# Reading the interface between a minibinder and a DUF2087 protein

The target is a DUF2087 domain-containing protein from Actinomycetes, possibly just one domain of it: MTTEPNPTEQLPGDPERFLRNGRLEGMPRRWRDKLAVTRYLAARAMPVLLEPFTERELTDRLSELAQDPAGLRRAMVDQGLVQRTRDGAEYWRTERTEYDHP

The starting design is an 82-residue minibinder: MKKSKKEIAEIKKLLKRLGVDELVRIAKRTLKRSGNKKLAEVVEPYEKDPEVIKRLLVLIYRMGEDDAYKFVIKEVKKKAAQ

The predicted pose of the binder on its target:
Amino acid sequence: MTTEPNPTEQLPGDPERFLRNGRLEGMPRRWRDKLAVTRYLAARAMPVLLEPFTERELTDRLSELAQDPAGLRRAMVDQGLVQRTRDGAEYWRTERTEYDHP
Amino acid sequence: MKKSKKEIAEIKKLLKRLGVDELVRIAKRTLKRSGNKKLAEVVEPYEKDPEVIKRLLVLIYRMGEDDAYKFVIKEVKKKAAQ
């Protein structure tokens, strides 16, 4: 009998449950859910760590994933998933998530 | 003033000429000069992955925010010429 990894560090269910037709229509109100869905969408929008995007390029990708792409981008920066240049010209993901692909 | 597309393309081309050992060495010295602790943390599990390292070095060069980017271009040009 094999021992499965302990899932408690992820706590809530699949962050996809907050999406409708693959898009986030509103940010969940619970902090843990906000954190999970933001990390999930960051990994989808910016799958390659340290790959830079202009603000426009990133916003265009996020518009496919969220009704409020600027809000999602702001959450990604606020949570420390994404860094940017001082002038805001470029953004990049600096934190791995549990949703990264191989 | 930010780096031009041509300058970025040139450093990417030069980085392709370097082997993994050289890239790792340059990256370690570059990160010591950088004040960006998040970059050091994110690359730690990939310290021998040349694709991650090349992205790191291009990013630091692009940022231009301390002496680290000057070190990157200097070392990359030096080693690519050997």
């Amino acid at each position: 009998m094999t021992t499965e990894p302990n899932p408690t560090e992820q706590l809530p269910g699949d962050p996809e449950r907050f999406l409708r037709n693959g898009r986030l229509e509103g940010m969940p109100r619970r902090w843990r859910d906000k954190l999970a869905v933001t990390r999930y969408l960051a990994a989808r929008a910016m799958p390659v760590l340290l790959e830079p995007f202009t603000e426009r390029e990133l916003t265009d990708r996020l518009s496919e994933l969220a009704q409020d792409p600027a809000g999602l981008r702001r959450a990604m920066v606020d949570q420390g998933l994404v860094q940017r240049t001082r002038d805001g010209a470029e953004y990049w993901r600096t934190e791995r998530t549990e949703y990264d692909h191989p | 003033m930010k780096k031009s597309k041509k300058e970025i393309a040139e450093i990417k081309k030069l980085l392709k000429r370097l082997g993994v050992d050289e890239l790792v060495r340059i990256a370690k010295r570059t990160l010591k000069r950088s004040g960006n602790k998040k970059l050091a943390e994110v690359v730690e599990p990939y310290e021998k992955d040349p694709e991650v390292i090349k992205r790191l070095l291009v990013l630091i060069y692009r940022m231009g925010e301390d002496d680290a980017y000057k070190f990157v271009i200097k070392e990359v040009k030096k080693k690519a010429a050997q």

All structures and outcomes here come from computational prediction, not from experiment. Residues belong to the binder unless labelled as the target's.

The binder rests mainly on helices 3 and 4. V42, R55, L56 and L59 gather around target loop residue L50, while L59 and M63 lie against target strand residue W92. Polar contacts surround this hydrophobic patch. N36 hydrogen-bonds to target Q83 and Y46 to target R96, and salt bridges join K38 to target E95 and R62 to target E90. Each mutant is made from, and compared with, the best design so far, called the incumbent.

1. Y46F is predicted to bind worse. The loop tyrosine lies against target L49 and R96 and hydrogen-bonds to the arginine. Phenylalanine keeps the ring but lacks the hydroxyl, and the mutant cannot be placed reliably, suggesting that a polar group matters here.

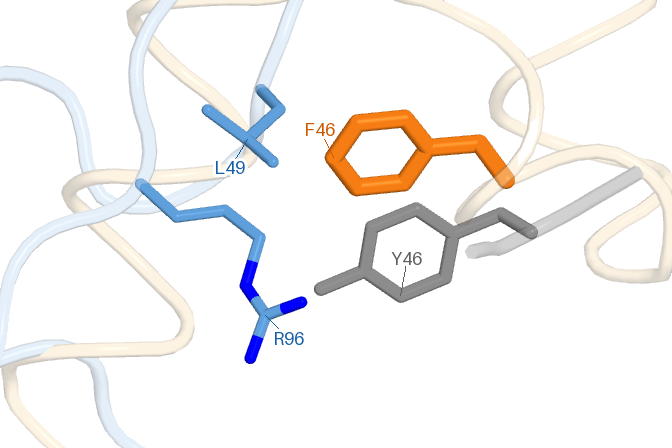
Y46F beside target L49 and R96, with the old side chain gray, the new one orange and target residues blue. In every panel, a dashed line is a polar contact in that particular model; the text follows the consensus of the predictions, so the two can differ.

2. With N36S and E65D, both in loops, predicted affinity decreases. N36 hydrogen-bonds to target Q83, while E65 only grazes target T85 and R86. Shorter side chains may not reach these partners, but the pose is uncertain and either substitution could be responsible.

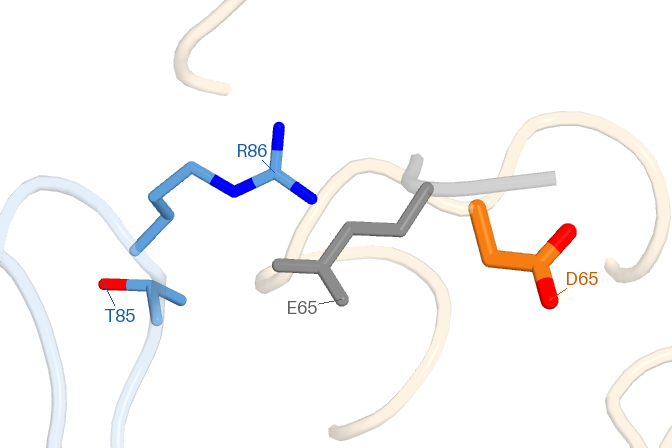
E65D with target T85 and R86.

3. Combining K38D and V43L in helix 3 is expected to hurt. K38 leans on target Q83 and pairs with target E95, whereas V43 just brushes target L50. No clear binding mode emerges. Aspartate could repel the glutamate, although the larger leucine may contribute.

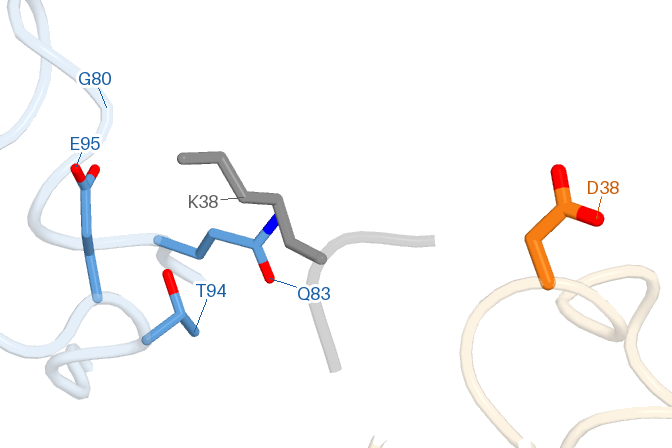
K38D with target G80, Q83, T94 and E95.

4. The mutant carrying V42N, V52F and R62L is less likely to bind, by the model. It makes the valine against target L49, L50 and T94 polar, adds bulk at the edge of target L50, and removes the charge that pairs with target E90. Any of these could account for its ill-defined pose.

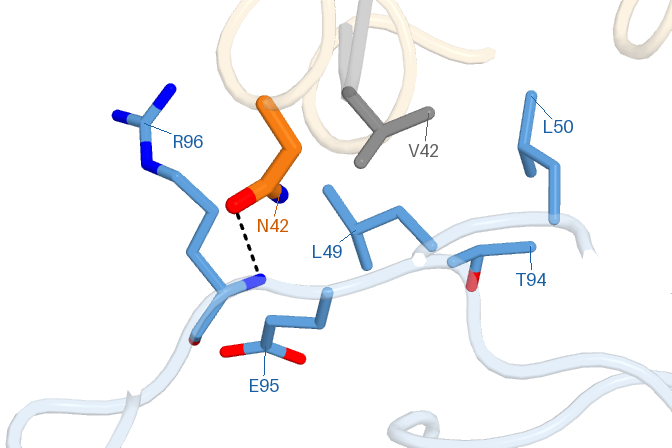
V42N with target L49, L50, T94, E95 and R96.

5. R62H alone is expected to give a weaker binder. From helix 4, arginine lies along target P52 and forms a salt bridge with target E90. Histidine is shorter and mostly neutral, so it may suit this spot poorly, though there is no dependable pose to show how.

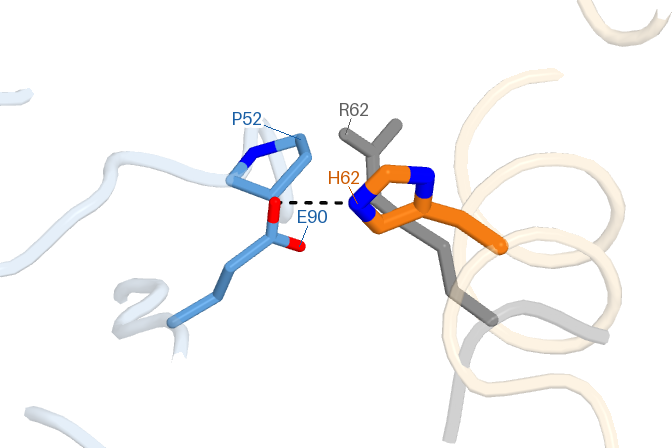
R62H with target P52 and E90.

6. Predicted affinity falls with N36R, K38R and L59V. The original residues engage target Q83 and E95 and the hydrophobic patch at target L50 and W92, but the mutant finds no settled placement. The arginines may crowd each other, or valine may be too short to cover the patch.

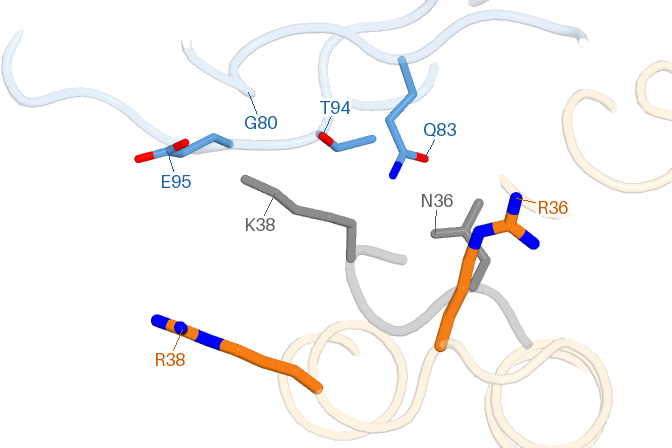
K38R and N36R with target G80, Q83, T94 and E95.

7. Y46H is predicted to bind better and becomes the incumbent. Histidine keeps the hydrogen bond to target R96 while giving up tyrosine's packing, and V42 loses touch with target T94. Set beside Y46F, this suggests that hydrogen-bonding ability counts for more here than a large ring.

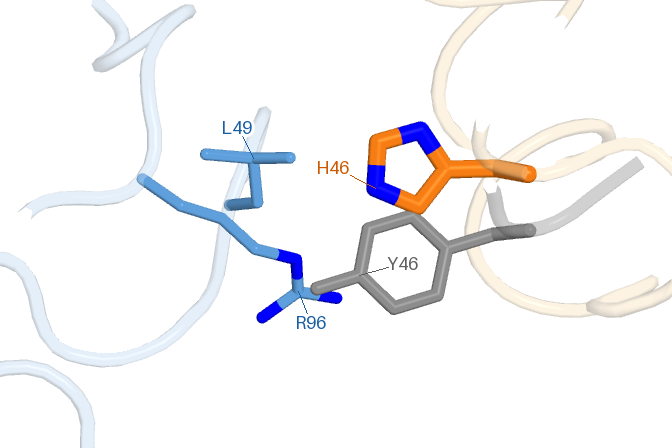
Y46H with target L49 and R96.

8. E65Y lowers predicted affinity. In the incumbent, E65 forms a salt bridge with target R86, whereas tyrosine finds no lasting partner. N36 also loses its bond to target Q83, although V42 regains target T94. The lost polar contacts plausibly outweigh that packing.

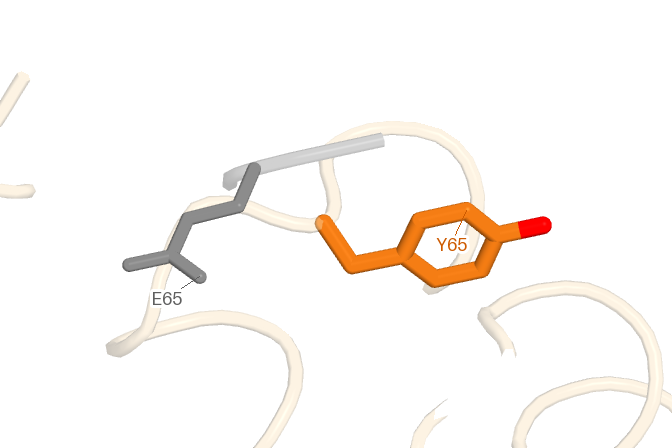
E65Y, with no target residue near enough to draw.

9. V42L is expected to be a weaker binder. Valine touches target L50, and leucine reaches target T94 as well. The contacts do not explain the decline, but they show that touching more of the target is no guarantee of improvement.

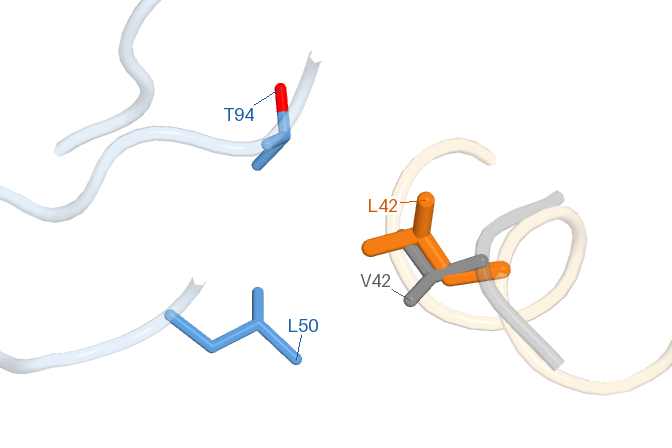
V42L with target L50 and T94.

10. Together, S34T, R62S and Y69G increase predicted affinity, and all are carried forward. Loop position 34 and helix 5 position 69 have no persistent target contact before or after. Serine gives up the salt bridge to target E90, while V42 again meets target T94. The cause of the gain is unclear, but despite the R62H result, arginine is dispensable in this combination.

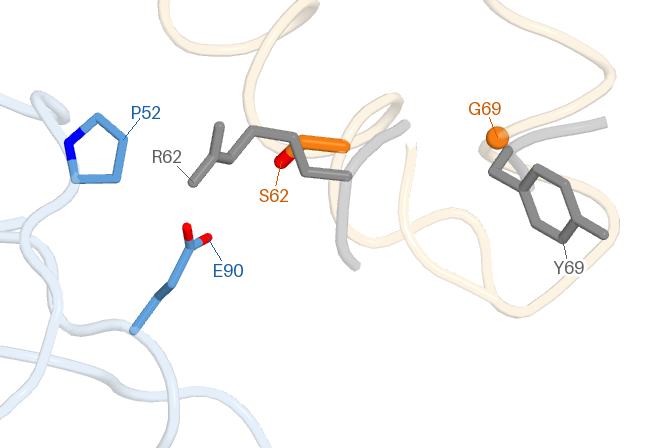
R62S and Y69G with target P52 and E90.

11. With K38R, L39F and S62E, the design is predicted to bind far worse. K38 fits against target G80, Q83 and E95, and L39 skims target L50, Q83, W92 and T94. Larger residues might crowd this region, and glutamate might repel target E90, but the mutant's placement is too uncertain to tell.

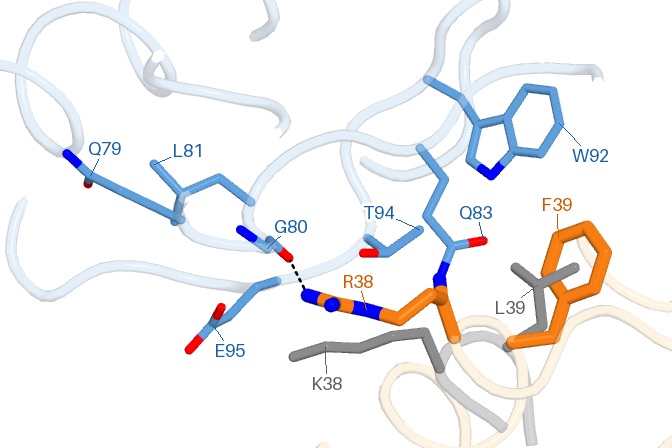
K38R and L39F with target Q79, G80, L81, Q83, W92, T94 and E95.

12. E7Q with M63I is expected to help, and both join the incumbent. Position 7, in helix 1, has no stable target contact either way. Isoleucine keeps methionine's contact with target W92 and adds target T85. K38 gains a hydrogen bond to the backbone of target G80, and L59 settles against target L50 as R55 leaves it. The branched side chain probably fits this surface better, though it is not tested alone.

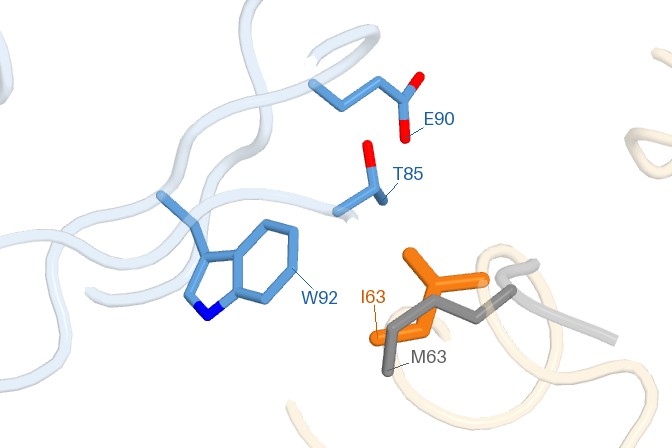
M63I with target T85, E90 and W92.

13. K38Y plus R55H makes binding much less likely, by the model. K38 bonds to target E95 and the backbone of target G80, while R55 lies on target V48 and bonds to the backbone of target L49. No convincing pose remains, perhaps because rings cannot match the reach and charge of these flexible side chains.

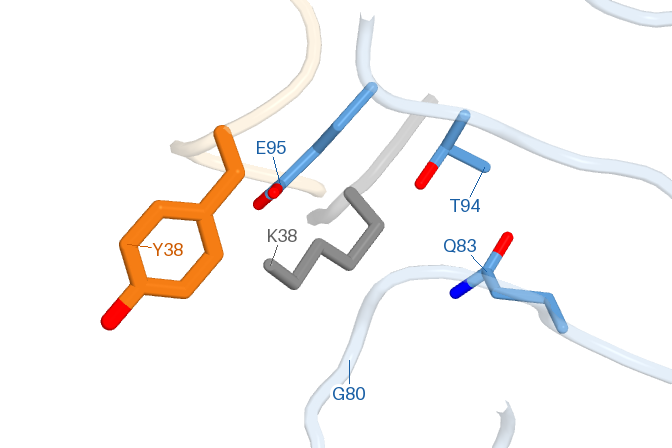
K38Y with target G80, Q83, T94 and E95.

14. P45E is predicted to bind worse. Neither residue at this loop position holds a target contact, yet K38 loses its grip on target G80 while L59 picks up target P52. Proline's rigidity may help position the neighbouring helices.

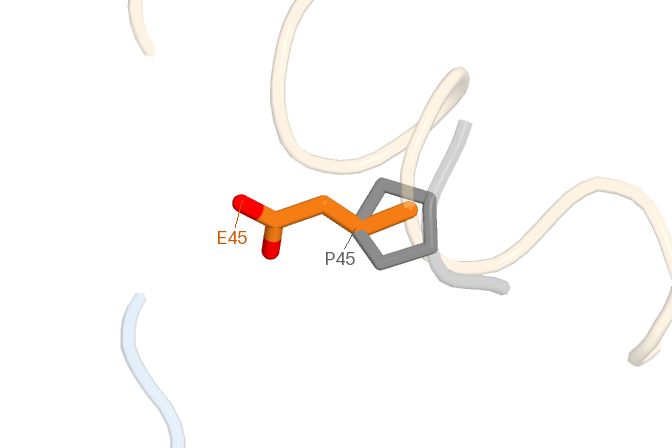
P45E, with no target residue near enough to draw.

15. Predicted affinity drops sharply with I63S. Small, polar serine loses isoleucine's packing against target T85 and W92. The bond from K38 to target G80 and the contact of L59 with target L50 also disappear. This single substitution suggests that hydrophobic bulk here steadies the wider interface.

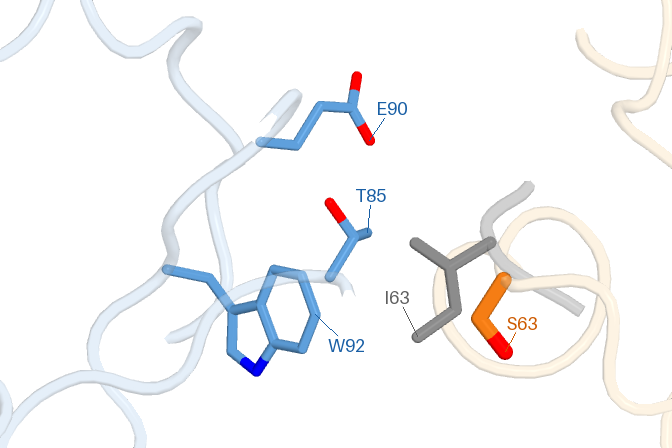
I63S with target T85, E90 and W92.

16. K2V with L39S is expected to be a much weaker binder. Valine cannot keep the salt bridge from loop residue K2 to target E90. L39, in helix 3, touches the target only lightly but may support the packing around it. The mutant has no reliable pose, and the two effects cannot be separated.

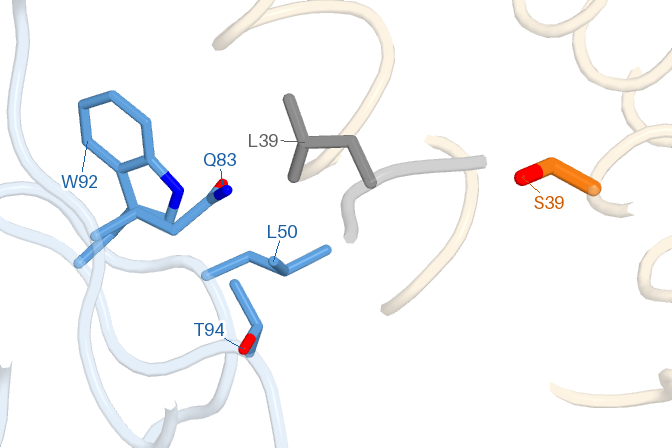
L39S with target L50, Q83, W92 and T94.

The best design is mutant 12, which carries E7Q, S34T, Y46H, R62S, M63I and Y69G and is predicted to bind far better than the start, with a confidently modelled interface: MKKSKKQIAEIKKLLKRLGVDELVRIAKRTLKRTGNKKLAEVVEPHEKDPEVIKRLLVLIYSIGEDDAGKFVIKEVKKKAAQ

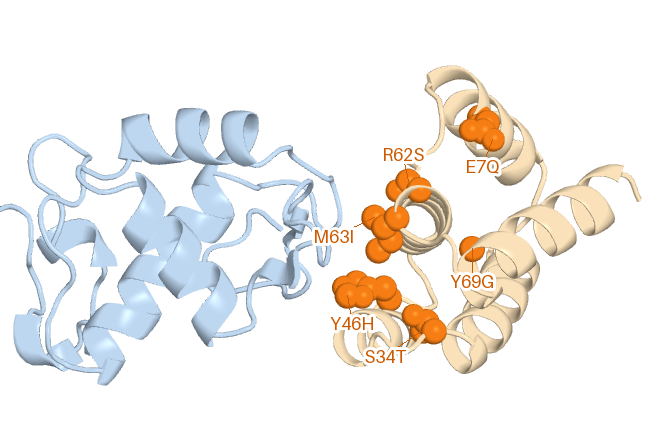
The final complex, with the target pale blue, the binder pale orange and side chains that differ from the start as orange spheres.

The predictions favor a hydrophobic centre of well-fitted aliphatic side chains: V42, L56 and L59 on target L50, L59 and I63 on target W92, and I63 also on target T85. Around it they favor long, basic residues, with K38 reaching target G80, Q83 and E95, R55 reaching target V48 and the backbone of target L49, and K2 pairing with target E90. N36 supplies a hydrogen bond to target Q83. Histidine fares best of the residues tried at position 46, although in the final model it rests against target R96 without the earlier hydrogen bond.

Single substitutions argue against serine at binder position 63, leucine at 42, phenylalanine at 46, histidine at 62, tyrosine at 65 and glutamate in place of P45. Replacing N36, K38, L39 or R55 also looks unfavorable in the predictions, but that evidence comes only from combined substitutions.